User: The target is the SH2 domain of bovine suppressor of cytokine signaling 5: CYWGVMDRYEAEALLEGKPEGTFLLRDSAQEDYLFSVSFRRYNRSLHARIEQWNHNFSFDAHDPCVFHSSTVTGLLEHYKDPSSCMFFEPLLTISL
The starting minibinder is: PPSPDEEAVFLFVDEEDAETRADYEAALRRTEELLRRPGVPRRTRAGLRRLRRRYRRILRAMQ

Co-folded model of the target and the binder:
């Protein structure tokens, strides 16, 4: 599911028309972050930065109520199930 | 118009060029607007409160 160097517009082209929860992992375009996910939710392509803090990955490094994992794979797996995702969080069900 | 859930998604999960203080101020304002709407479902309201807390934290760190 890791696609390497890719900007968000290339990710959007790959995700166009794909079902809810289809996602890919890519390099972040922003210097302060290593990775981003691009995914389908609400009939659109959306993007989220993966934050890293204190050896853990999450989508909000400074909120202890948000899920954290020591691995990127573990983070992505947590968001596979819609019941594990707030409405504003990524939905990562089907790896592209 | 999009539901509060859909409107809030752009503010939290969307990746853009480096976010500025003005971007986070706009995101906070929009979150607060959504929280003022009548009939906001309980789960949505809880999520919006989490987003408001996040944006307030980020803005404090930028001062």
């Amino acid at each position: 599911c890791y696609w390497g160097v890719m900007d968000r517009y290339e990710a959007e082209a790959l995700l166009e028309g794909k079902p809810e929860g289809t996602f890919l992992l890519r390099d972040s375009a922003q210097e302060d972050y290593l990775f981003s996910v691009s995914f389908r939710r609400y009939n659109r392509s959306l993007h989220a930065r993966i934050e890293q803090w204190n050896h853990n990955f999450s989508f909000d490094a400074h909120d202890p109520c948000v899920f954290h994992s020591s691995t990127v794979t573990g983070l992505l797996e947590h968001y596979k199930d819609p019941s594990s995702c707030m409405f504003f969080e990524p939905l990562l069900t089907i790896s592209l | 118009p999009p539901s509060p859930d859909e409107e809030a998604v752009f503010l939290f999960v969307d990746e853009e060029d480096a976010e500025t203080r003005a971007d986070y101020e706009a995101a906070l304002r929009r979150t607060e607007e959504l929280l003022r709407r009548p009939g906001v479902p309980r789960r949505t309201r809880a999520g919006l409160r989490r987003l408001r807390r996040r944006y307030r934290r980020i803005l404090r760190a930028m001062q």
How does it sit?

Advisor: Its first helix lies against target Tyr42, Arg44, Phe87 and Phe88. The following loop pairs with the backbone of target His47, and binder Glu15 forms a salt bridge with target Arg26. The third helix also meets both phenylalanines and presents arginines to an acidic patch. All structures and outcomes here are computed predictions, untested by experiment.

User: What do the binder mutations Glu6His, Phe10Tyr and Arg54Lys do?

Advisor: They are computed to be neutral, so the starting design remains the template for further mutations. In the first helix, position 6 moves from target Tyr42 to Phe87, and position 10 leaves target Arg44. In the third, Lys54 loses arginine's salt bridges to target Glu51 and Asp60, but also its closeness to positive Arg49, perhaps an even trade.

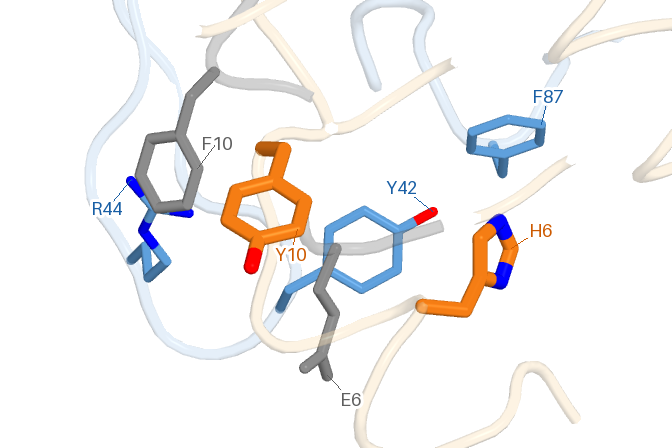
Phe10Tyr and Glu6His near target Tyr42, Arg44 and Phe87, with old side chains gray, new ones orange and target residues blue. Throughout, dashed lines are the polar contacts of just the one model drawn; the discussion ignores those that don't recur across predictions.

User: How about Pro4Phe, Ala8His and Val13Ser?

Advisor: Binding is expected to be about unchanged. Phe4 only grazes target Phe87, which position 8 no longer touches. In the loop, Ser13 exchanges packing against target Phe39 and Glu89 for hydrogen bonds to Arg8, His47 and Arg49, which may compensate. The template stays.

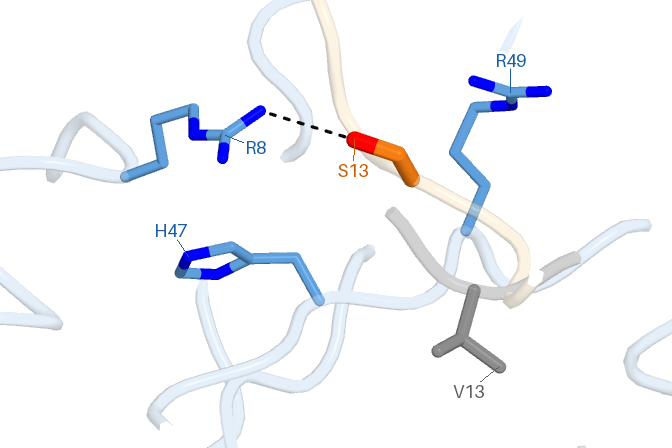
Val13Ser near target Arg8, His47 and Arg49, with the old binder overlaid on the new pose.

User: And Val9Thr, Phe10Tyr and Asp17Ala?

Advisor: This candidate is expected to be a stronger binder and becomes the template. Thr9 keeps target Tyr42 and switches from Phe87 to Phe88, while Tyr10 spans target Arg44 and Leu46. Loop position 17 has no stable contact either way, but neighboring Glu16 gains a salt bridge to target Arg8. Better packing may contribute, though no mutation can be credited alone.

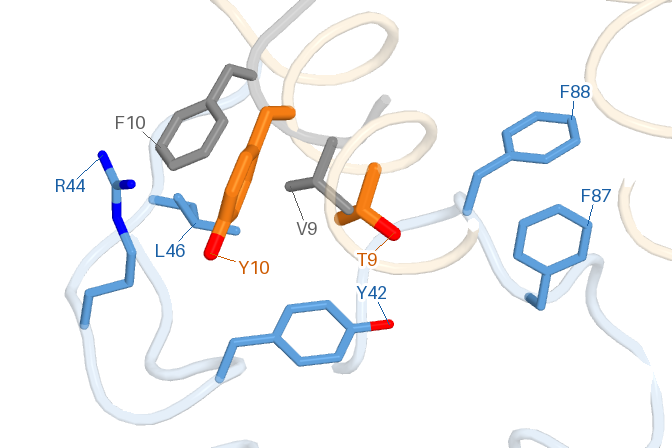
Val9Thr and Phe10Tyr with target Tyr42, Arg44, Leu46, Phe87 and Phe88.

User: What about Glu15Thr with Arg50Trp?

Advisor: The pair is computed to be strongly unfavorable. Short, neutral Thr15 loses target Arg26, Ser36 and His47. Binder Glu16 takes over those partners, apparently without making up the loss. In the third helix, Trp50 replaces a salt bridge to target Asp63 with a hydrogen bond.

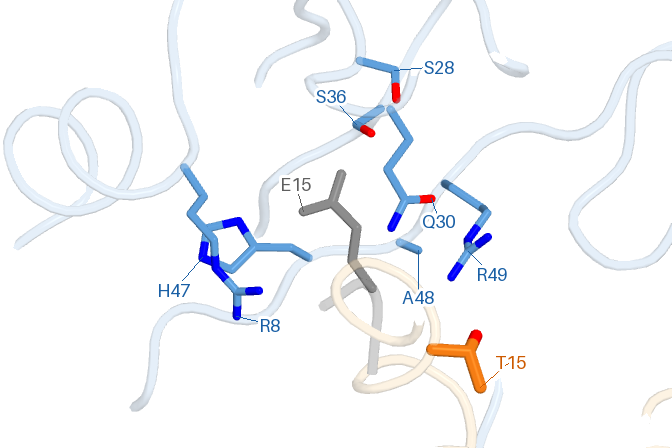
Glu15Thr with target Gln30, Ser36, His47 and Arg49.

User: Glu6Trp, Phe12Trp and Arg57His?

Advisor: A much weaker binder is expected. Binder Phe12 nestles among target Phe59, Phe88, Glu89 and Pro90, whereas tryptophan, possibly too bulky, finds no lasting contact. Trp6 leaves target Tyr42, His57 loses the salt bridge to target Asp60, and the pose shifts.

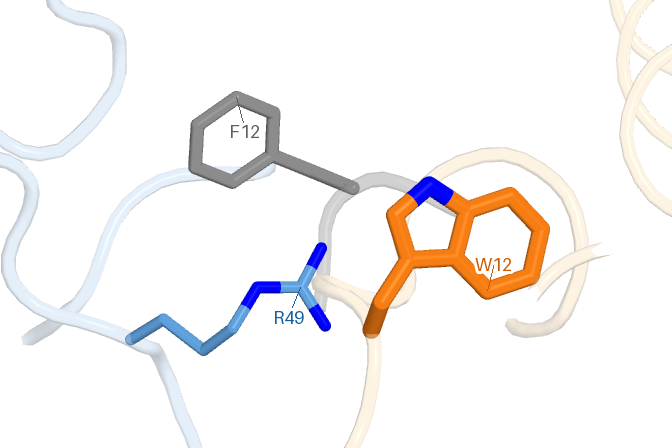
Phe12Trp near target Arg49, with the old binder overlaid on the new pose.

User: How do Thr9Ala and Glu16Tyr fare?

Advisor: They are computed to be very unfavorable. Ala9 keeps threonine's packing partners, but Tyr16 abandons target Arg8 for Arg49, and binder Glu15 loses target Arg26 and Ser36. The disturbed loop is a plausible cause.

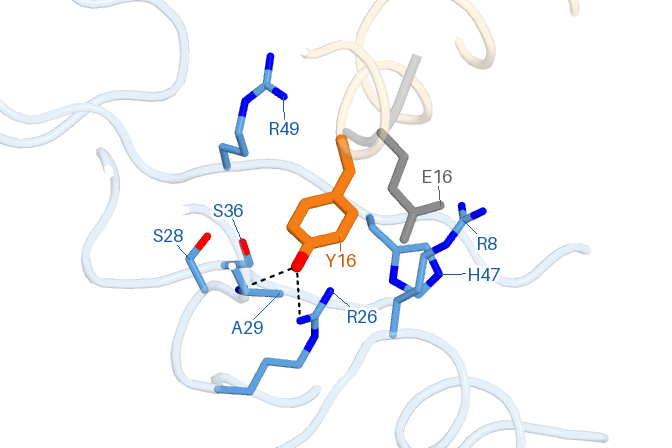
Glu16Tyr with target Arg8, Arg26, Ser36 and Arg49.

User: What of Asp5Val, Glu15Leu and Glu19Asp?

Advisor: This is expected to be a weaker binder. Val5 loses target Phe87, and the shorter Asp19 gives up a hydrogen bond to target Gln30. Nonpolar Leu15 cannot pair with target Arg26, and binder Glu16 steps in as the pose shifts.

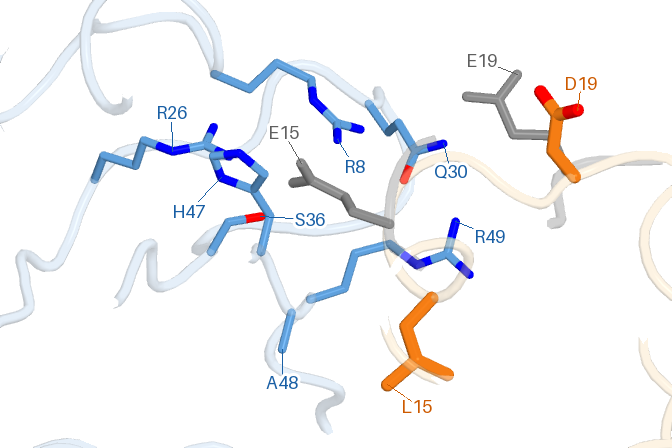
Glu15Leu and Glu19Asp with target Arg26, Gln30, Ser36 and Arg49.

User: Asp5Ile with Glu16Asp?

Advisor: Together they are computed to be unfavorable. Ile5 only brushes target Phe87. Asp16 keeps its charge but loses the salt bridge to target Arg8, which binder Asp14 picks up, suggesting that reach matters at position 16.

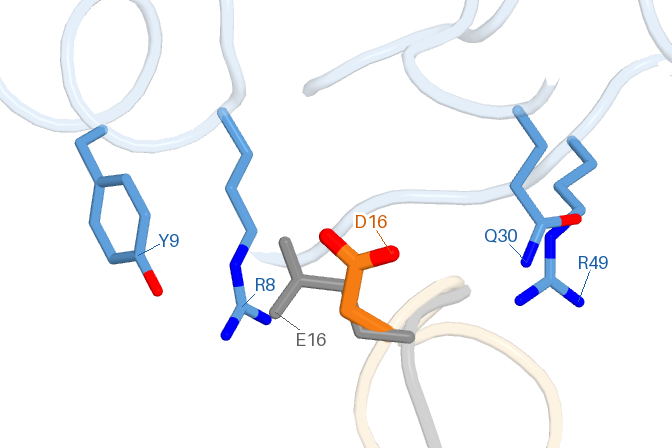
Glu16Asp with target Arg8, Tyr9, Gln30 and Arg49.

User: What about Glu19Lys with Arg50Glu?

Advisor: The result is expected to be a stronger binder, and both mutations join the template. Loop position 19 trades its hydrogen bond to target Gln30 for salt bridges to Glu51 and Asp60 and a hydrogen bond to the Phe59 backbone. Matching that acidic patch plausibly outweighs approaching positive target Arg49. Glu50 loses the bridge to target Asp63 but still rests against Met86.

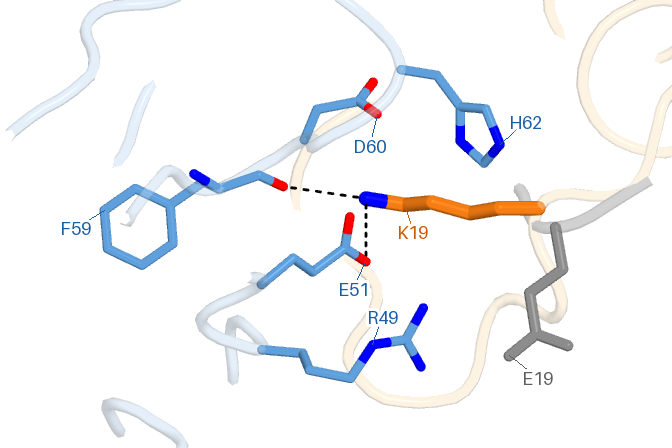
Glu19Lys near target Arg49, Glu51, Phe59 and Asp60, with the old binder overlaid on the new pose.

User: And Tyr10Ile, Glu16Tyr and Lys19Glu?

Advisor: These are computed to be highly unfavorable. Ile10 loses the hydrogen bond to target Arg44, Tyr16 touches target Arg8 without a salt bridge, and Glu19 leaves the acidic patch. Any of these polar losses could contribute.

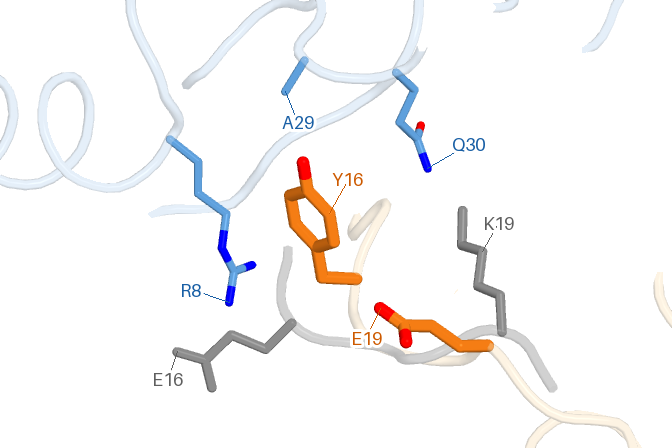
Lys19Glu and Glu16Tyr near target Arg8, Ala29 and Gln30, with the old binder overlaid on the new pose.

User: How about Asp5Met and Lys19Arg?

Advisor: This candidate is expected to be a far weaker binder. Arg19 retains lysine's salt bridges, so its contacts do not explain the drop. Binder positions 5 and 9 lose hydrogen bonds to target Tyr42, hinting at a less well seated first helix.

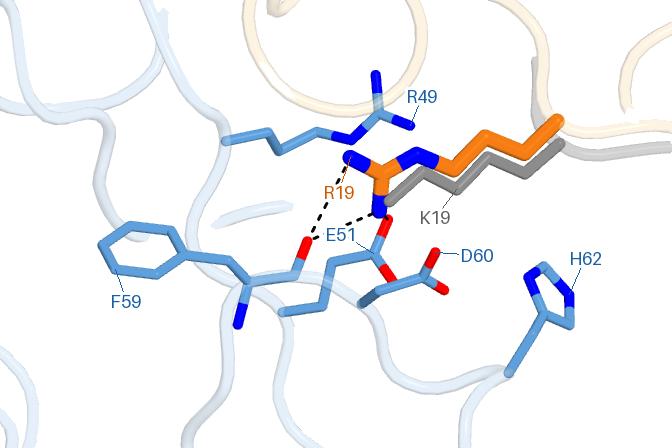
Lys19Arg with target Arg49, Glu51, Phe59 and Asp60.

User: Phe12Asp with Glu15His?

Advisor: The combination is computed to be strongly unfavorable. Small, charged Asp12 loses the ring's packing against target Phe88, Glu89 and Pro90. His15 rests against target Ala48 instead of bridging to Arg26, and the binder shifts.

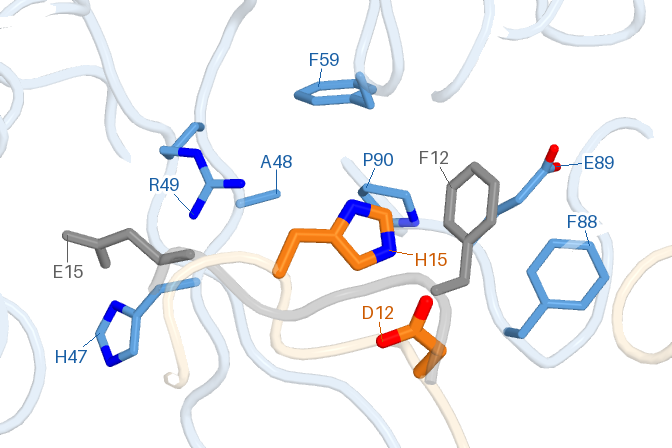
Glu15His and Phe12Asp with target His47, Ala48, Phe88 and Pro90.

User: What do Glu16Ala and Lys19Glu do?

Advisor: They are expected to give a much weaker binder. Ala16 cannot bridge to target Arg8. Glu19 pairs with target Arg49 but sits near Glu51 and Asp60, which probably repel it.

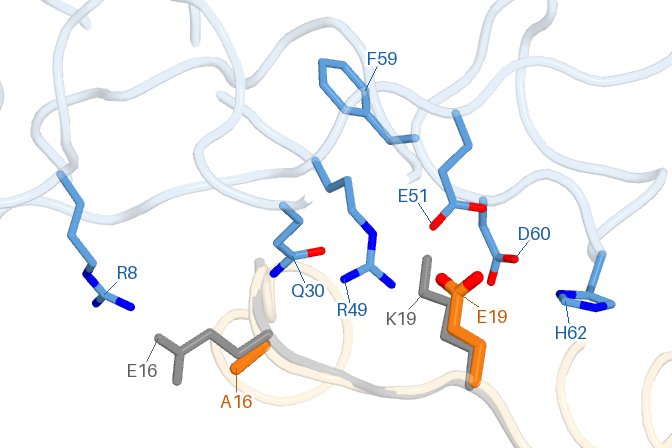
Lys19Glu and Glu16Ala with target Arg8, Arg49, Glu51 and Asp60.

User: Thr9Phe, Tyr10Asp and Phe12Glu?

Advisor: This set is computed to be very unfavorable. Phe9 loses target Tyr42 and Phe88, and Glu12 retains only target Phe88. Asp10 gains a salt bridge to target Arg44 but leaves Leu46. The new charge pair seems a poor substitute for the first helix's packing.

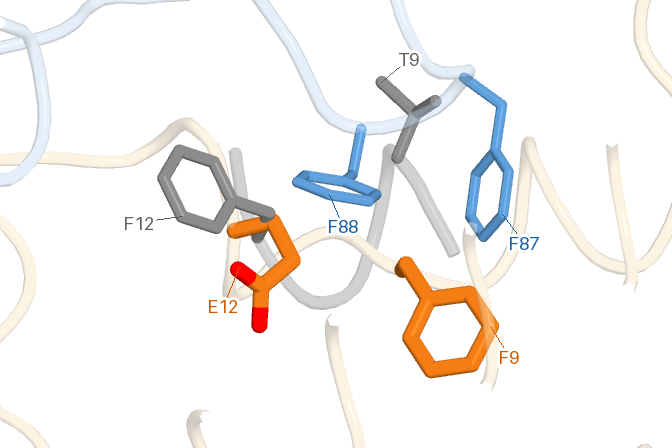
Thr9Phe and Phe12Glu near target Phe87 and Phe88, with the old binder overlaid on the new pose.

User: What of Tyr10Arg, Val13Leu and Glu15Leu?

Advisor: A far weaker binder is expected. Arg10 and Leu15 hold no stable contacts, and position 13 moves from target Phe39, Ala48 and Pro90 to Tyr42 and Arg44. The whole pose differs, so individual effects are hard to separate.

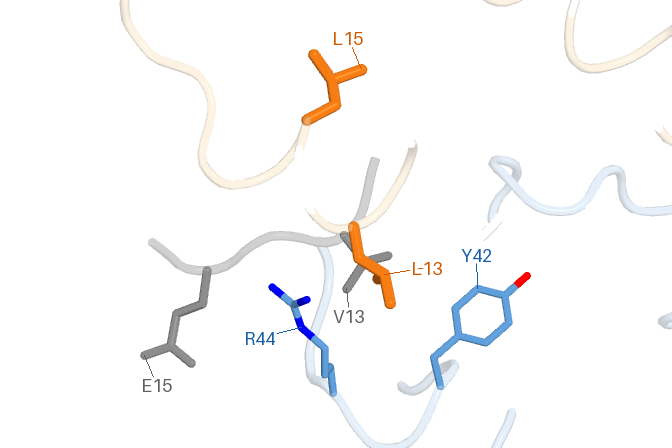
Val13Leu and Glu15Leu near target Tyr42 and Arg44, with the old binder overlaid on the new pose.

User: How do Ala17Gly, Tyr24Ala and Leu51Met fare?

Advisor: They are computed to be highly unfavorable. In the second helix, Ala24 loses tyrosine's hydrogen bonds to target Asp60 and His62, a possible cause. Gly17 keeps the backbone hydrogen bond to target Arg49 but may loosen the loop, and Met51 still meets target Phe88.

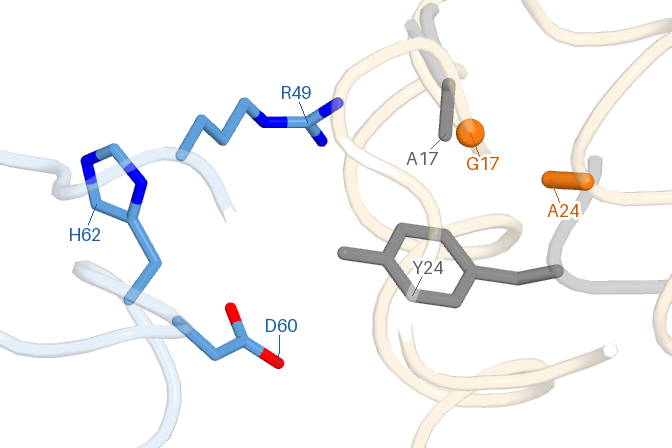
Tyr24Ala and Ala17Gly with target Arg49, Asp60 and His62.

User: Which design comes out best?

Advisor: The template carrying Val9Thr, Phe10Tyr, Asp17Ala, Glu19Lys and Arg50Glu, which is expected to be a much stronger binder than the start: PPSPDEEATYLFVDEEAAKTRADYEAALRRTEELLRRPGVPRRTRAGLRELRRRYRRILRAMQ

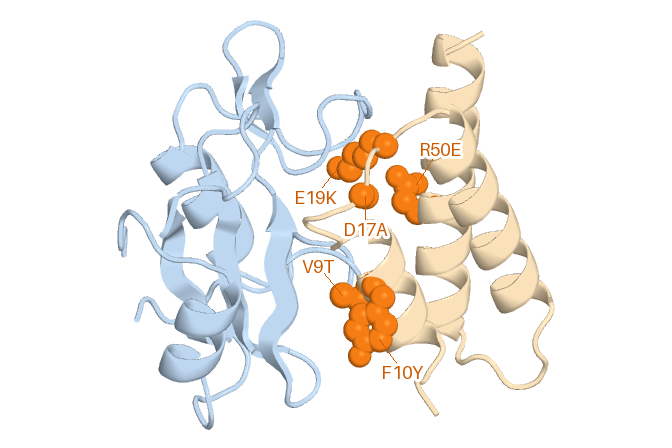
The final complex, with the target pale blue, the binder pale orange and side chains that differ from the start as orange spheres.

User: What does this target want from a binder?

Advisor: The mutations come in groups, so each position's role is an inference. In and just after the first helix, the predictions favor close packing: Phe12 against target Phe88 and Pro90, Val13 against target Phe39 and Ala48, and hydroxyl-bearing Thr9 and Tyr10 beside target Tyr42 and Arg44.

In the loop they favor matched charges with enough reach: Glu15 for target Arg26, Glu16 for target Arg8, and Lys19 for target Glu51 and Asp60. Beyond it, Tyr24 adds hydrogen bonds to target Asp60 and His62.

They disfavor candidates that remove either glutamate's charge, shorten Glu16, put tryptophan or an acid at position 12, make Asp5 hydrophobic, trim Tyr24, or replace Lys19 with glutamate or even arginine.